Interviewer: The target is lumazine-binding protein from Actinomycetes.

Target sequence: MAHAISETTATTVDDYDAICRVVQLCLDGEATGNADQVREAFHEDARMFGSLGGERYDVPVSELAEMVASAPADTGRYRSRILSVQQAGDAAFVTVAEEGYWGTVSFLDYLSLARIGGTWKIVNKLFAHTGGEPPDLG

Starting minibinder: SIAEVIREFAERLREDLGMPPEEAQRIADALARLHEAYRADPQAPSHGGAGFVFLKLAELRRRKDAPDFRERLRAFVEALTREPAFQEFLDQ

Here is the predicted structure of the unmutated complex.
């Protein structure tokens, strides 16, 4: 019998809902350009990592929030889906698909969360560029 | 804030590329107008690529101490000022 994968450890409904709410707060903030929502969803020491258009990202939450405010994702075609949620105690891991980012770009996001001081927070975002080409600006 | 990002970019144009102050300010003002238009109506065709402009500005700010920063800065401002959509903001 394969011991390879446990899809999701069962969680209480309250924890599942709280984790999804925090993730959705982040997605909504990115969509609308709301830096305060992004800061609320993330732990203050969290970072984002990934690559887009040949450029490496390794940024703190403060820079992510400014990027979000400068360039809201939803130009009319943005949509996202939480694909999976895994939880063990005060730790969680969530995968998200995003499409139509700035109209055309797709991402797959891997989010690590922790319950800290009774509140769930994203402590790391790792993204992969999965589709759509950014314009060439040098 | 986006205002700080734009102001710092104009400073880099002057200090690292030797751009005349009035030319650097004209570009900064155009970026501010582009940002305002983009936030007001992100779906308008006239600035569909604006998100990538501001993404690149944030990238440049992050890399200001890199050894290739001056080359990246020059390449970006040359590409930006050639874009017809941005030229419309420069002409205001």

Designer: All structures and binding outcomes here are computed predictions, not measurements.

Interviewer: The first candidate changes the binder's H to N at position 35 and E to Y at position 83. Is that enhancing, neutral or detrimental for affinity?

Designer: Detrimental, by prediction. In the starting design, binder H35 rests against target S70 and hydrogen-bonds to its backbone, while binder E83, in a loop, grazes target L137. The candidate cannot be placed reliably on the target, so the cause is unclear. The starting design remains the current lead.

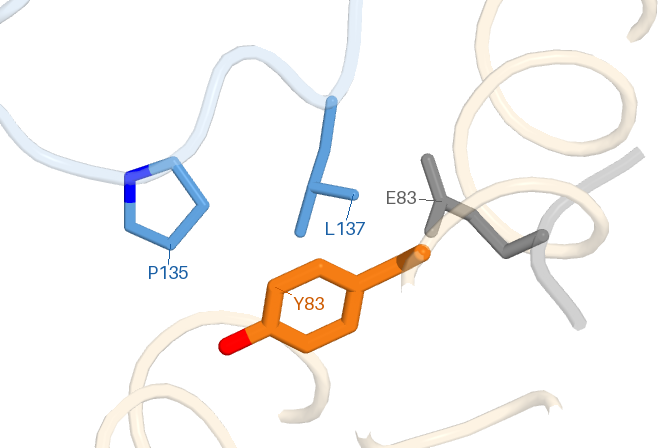
E to Y at position 83 near target P135 and L137, with the old side chain gray, the new orange and target residues blue. In every panel, a dashed line is a polar contact in that particular model; the discussion ignores those that don't recur across predictions.

Interviewer: Against the current lead, does binding improve with Q to G at position 43 and L to A at position 55?

Designer: No, predicted binding declines. The binder's loop residue Q43 meets target T75 and G76, and its L55, in helix 3, lies against target Y57, M67 and W102. Trimming both side chains plausibly removes useful packing, though the candidate's own contacts are uncertain.

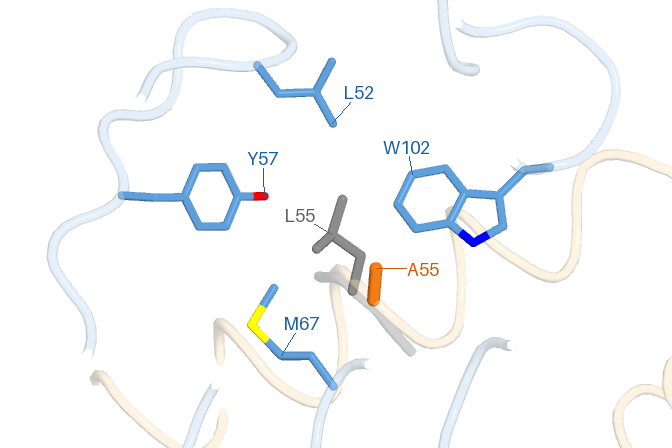
L to A at position 55, with target Y57, M67 and W102.

Interviewer: Do R to L at position 39 and Q to D at position 43 favor or disfavor binding?

Designer: They disfavor it in the model. Binder R39, in helix 2, hydrogen-bonds to the backbone of target G33 and A69, which a leucine side chain cannot do. Aspartate also puts a charge where glutamine meets target T75. No trustworthy bound arrangement emerges, so both explanations are tentative.

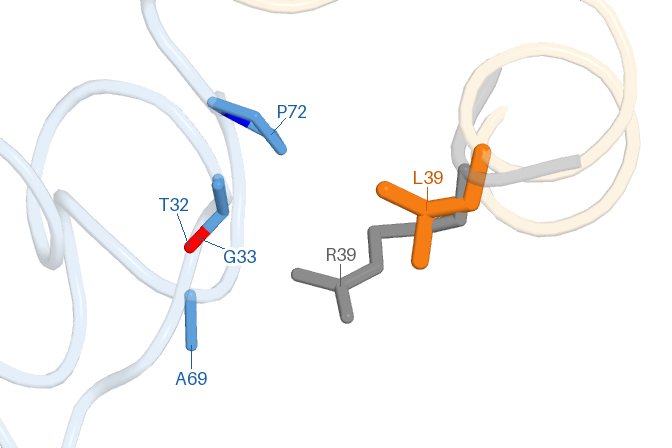
R to L at position 39, overlaid on the earlier pose, with target G33, A69 and P72.

Interviewer: Are G to P at position 51 and E to D at position 59 harmful or helpful?

Designer: Helpful, apparently, with a large predicted gain. In binder helix 3, P51 settles against target W102, which glycine only brushes. Binder D59 still faces the like charge of target E55 but adds a hydrogen bond to target Y57. Proline may supply both nonpolar surface and backbone stiffness, although the credit cannot be divided. Both edits enter the current lead.

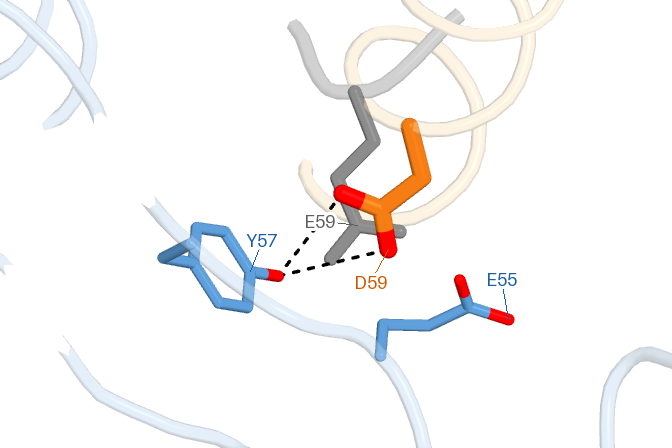
E to D at position 59, with target E55 and Y57.

Interviewer: For tighter binding, is a candidate with K to L at position 56 and D to R at position 59 worth synthesizing?

Designer: No, it is expected to bind worse. Leucine keeps the contact with target L137 but loses lysine's salt bridge to target E55 and hydrogen bond to the backbone of target G138. Arginine looks suited to that glutamate, yet forms no salt bridge, and binder R72 loses its own. Removing the repulsion apparently fails to repay these losses.

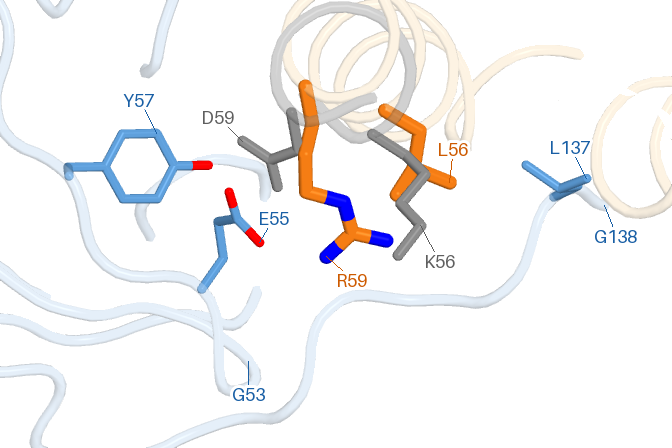
K to L at position 56 and D to R at position 59, with target E55, Y57, L137 and G138.

Interviewer: Would A to Y at position 58 and E to I at position 83 be worth keeping?

Designer: Yes, predicted binding improves. Neither old residue holds a steady contact in the current lead. Binder Y58 now reaches from helix 3 to target E66 and M67 and hydrogen-bonds to target S70, while binder R61 gains a salt bridge with target E66. Binder I83 only skims target L137. The tyrosine seems the likelier contributor, but it is not tested alone. Both edits carry forward.

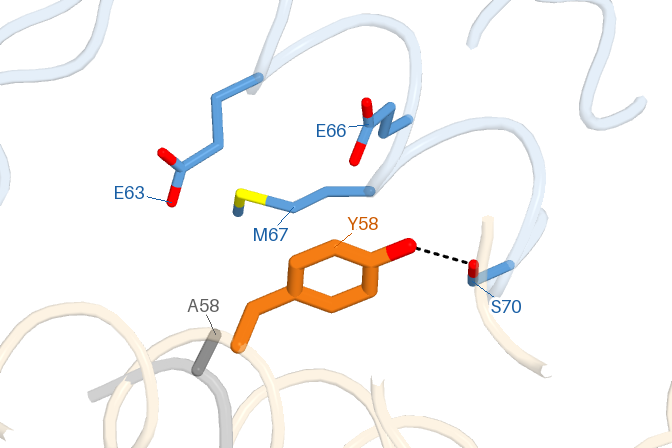
A to Y at position 58, with target E66, M67 and S70.

Interviewer: How would you classify P to G at position 51 with L to A at position 55?

Designer: Strongly detrimental to computed affinity. Glycine gives up proline's close fit against target W102. Alanine still touches that ring but loses leucine's contact with target Y57. This aromatic patch probably needs more nonpolar surface than the small pair offers.

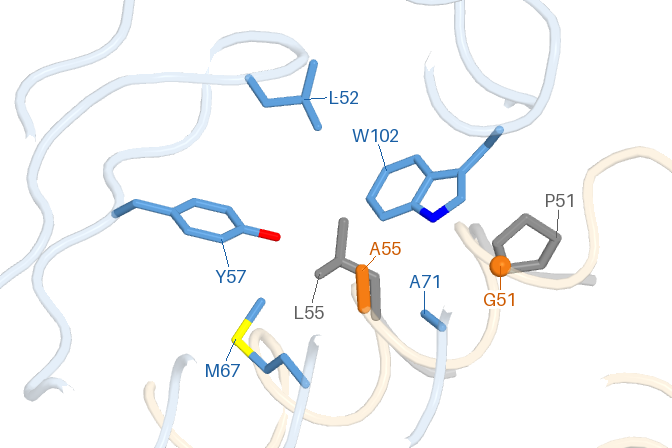
P to G at position 51 and L to A at position 55, with target Y57, A71 and W102.

Interviewer: Do I to W at position 2 and F to I at position 52 improve on the current lead?

Designer: No, modelled binding falls sharply. Binder F52 spans target W102, V105, P134 and P135, whereas isoleucine retains only target P134. In binder helix 1, tryptophan hardly meets target S70, where I2 fits closely. Shape appears to matter beyond hydrophobicity.

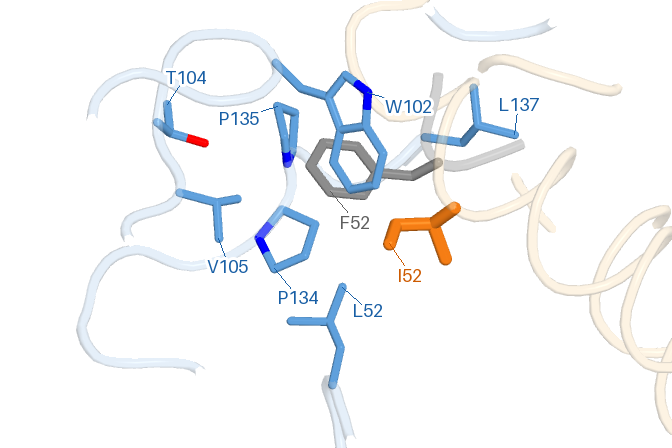
F to I at position 52, with target W102, V105, P134 and P135.

Interviewer: Comment on whether Y to M at position 38 with F to V at position 76 favors binding.

Designer: The pair heavily disfavors predicted binding. Binder Y38 covers the target loop at A71, P72 and T75 and hydrogen-bonds to the backbone of target P72. Methionine, lacking ring and hydroxyl, makes only glancing contact. In binder helix 4, valine scarcely reaches target L137, which F76 presses against. Either loss could matter.

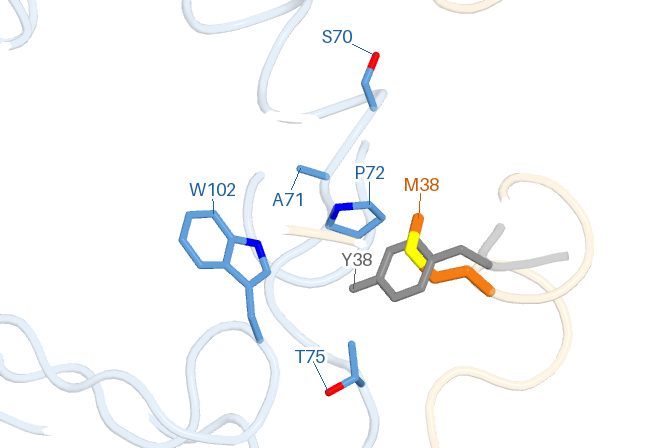
Y to M at position 38, with target A71, P72 and T75.

Interviewer: Is F to I at position 52 with Y to M at position 58 harmful or helpful?

Designer: Harmful, the prediction suggests. Isoleucine again keeps only target P134 from the phenylalanine's patch. Methionine preserves packing against target E66 and M67 but drops the hydrogen bond to target S70, so both replacements seem to do only part of the job.

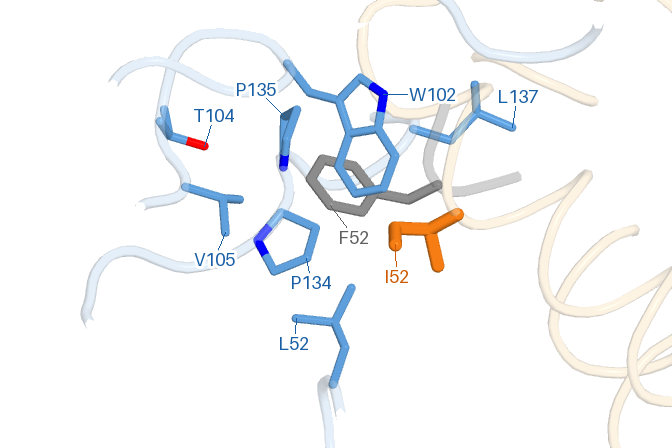
F to I at position 52, beside target W102, V105, P134 and P135.

Interviewer: Would you synthesize a candidate with R to Q at position 63 and A to M at position 79 for tighter binding?

Designer: No, its expected binding is far worse. Binder R63 forms a salt bridge with target E55 and a hydrogen bond to the backbone of target R56; glutamine offers just a hydrogen bond to the glutamate. Methionine touches target L137 as alanine does, but binder F76 loses its hold there, possibly through crowding.

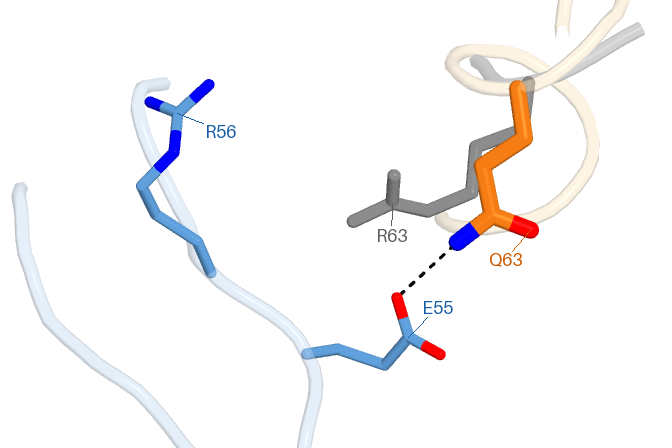
R to Q at position 63, with target E55 and R56.

Interviewer: If F to M at position 52 and Y to W at position 58 were adopted, should they stay?

Designer: No, computed binding declines. Methionine trades target V105 for L137, and tryptophan keeps tyrosine's contacts while adding target E63. Those contacts hardly explain the decline. The cost may lie nearby, where binder K56 loses its bond to target G138 and binder R61 its salt bridge with target E66.

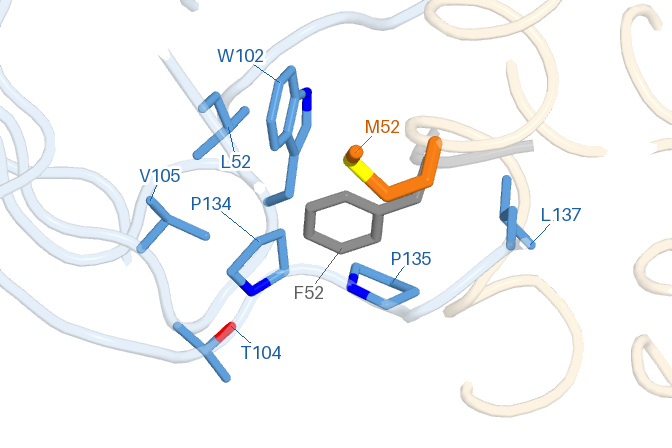
F to M at position 52, with target W102, V105, P134 and L137.

Interviewer: Classify I to K at position 2 with D to P at position 59: enhancing, neutral or detrimental?

Designer: Detrimental, by a wide predicted margin. Lysine largely loses isoleucine's contact with target S70. Proline removes the like charge beside target E55 and touches target Y57, but within helix 3 it may distort the binder's backbone. That would fit binder R62 losing contact with target V59 and binder R63 losing its salt bridge.

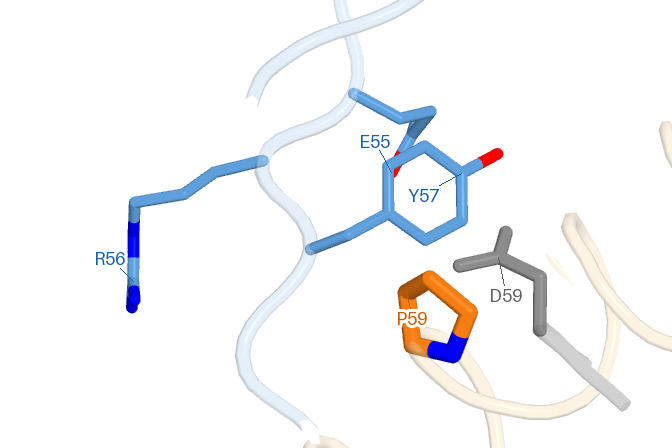
D to P at position 59, with target E55, R56 and Y57.

Interviewer: Compared with the current lead, is binding better with F to Y at position 52 and F to M at position 76?

Designer: No, it is predicted to weaken. Tyrosine retains the contacts of binder F52 and adds target L137, but methionine only grazes that leucine, and binder Y58 loses its hydrogen bond to target S70. These losses may outweigh the gain, though the added hydroxyl could carry its own cost.

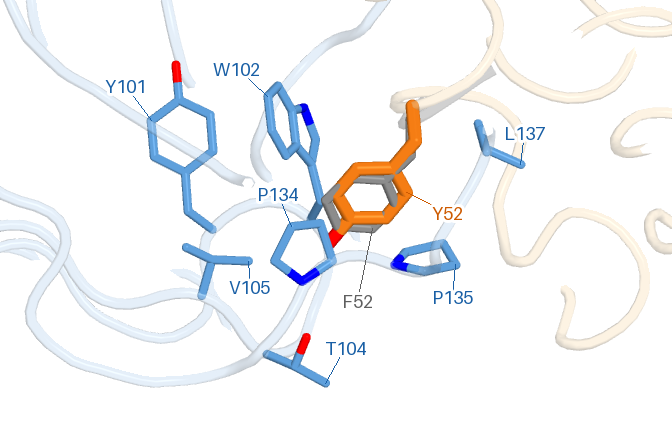
F to Y at position 52, with target W102, V105, P135 and L137.

Interviewer: Do S to G at position 1 and H to N at position 35 favor or disfavor binding?

Designer: They strongly favor it in the model, and both join the current lead. Binder position 1 brushes target E66 either way. Asparagine keeps histidine's hydrogen bond to the backbone of target S70 without its packing. Binder R39 shifts from target A69 and P72 to S70, and binder K56 regains its salt bridge with target E55. These modest changes do not readily explain so large a gain. The same asparagine appears in the poorer first candidate, so the partner edit or surrounding sequence seems to matter.

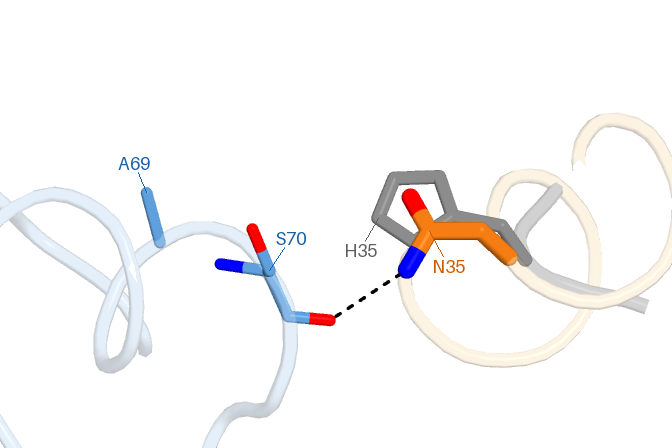
H to N at position 35, with target A69 and S70.

Interviewer: Is P to V at position 51 with L to Y at position 55 helpful or harmful?

Designer: Very harmful to predicted binding. Both positions keep target W102 and gain neighbors: valine reaches target A71 and T75, and tyrosine hydrogen-bonds to target Y57. However, the binder shifts, its I2 and N35 losing target S70 and its Y38 losing target A71. The extra bulk may buy local contacts at the expense of the overall fit.

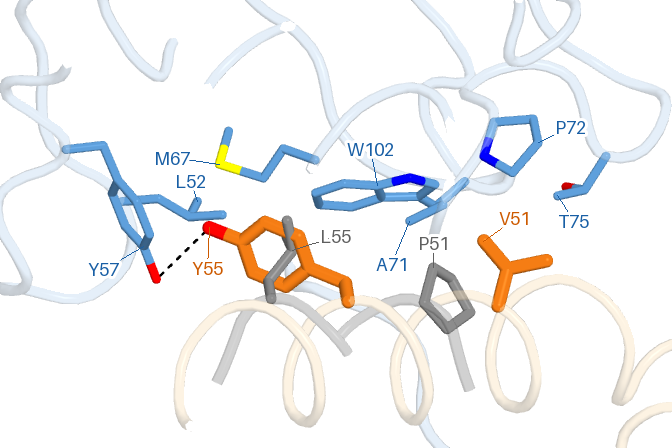
P to V at position 51 and L to Y at position 55, with target Y57, M67, A71 and W102.

Interviewer: Which design comes out best?

Designer: The one carrying S to G at position 1, H to N at position 35, G to P at position 51, A to Y at position 58, E to D at position 59 and E to I at position 83. It is predicted to bind far better than the start, with a confidently modelled interface.

Final sequence: GIAEVIREFAERLREDLGMPPEEAQRIADALARLNEAYRADPQAPSHGGAPFVFLKLYDLRRRKDAPDFRERLRAFVEALTRIPAFQEFLDQ

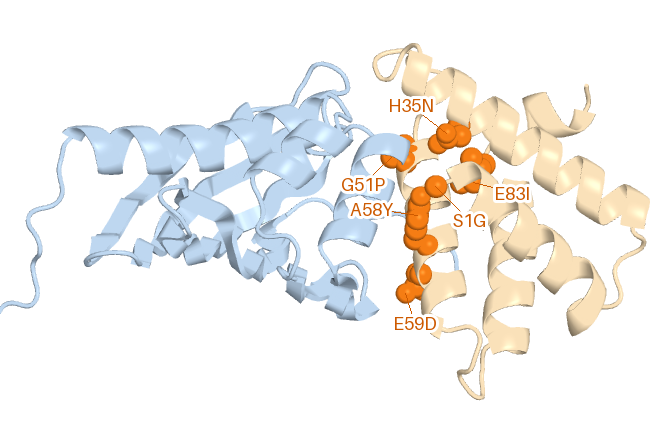
The final complex, with the target pale blue, the binder pale orange and side chains that differ from the start as orange spheres.

Interviewer: What does this target want from a binder?

Designer: The predictions favor a closely fitted nonpolar center, with binder P51, F52 and L55 around target W102. They favor tyrosines that both pack and hydrogen-bond: binder Y38 on the target's P72 loop and binder Y58 on its helix near M67. Target S70 suits the binder's nonpolar I2 and hydrogen-bonding N35, while target L137 takes the binder's hydrophobic F76, A79 and I83. Positive side chains meet the acidic surface: binder K56, R63 and R72 at target E55, binder R61 at target E66, and binder R62 at target E63.

Because edits come in pairs, individual preferences remain inferences. Still, the predictions argue against replacing the binder's aromatics at 38, 52, 58 and 76, shrinking or enlarging its L55, removing its positive charge at 56 or 63, or exchanging its D59 for arginine or proline. They favor added contacts chiefly when the existing fit survives.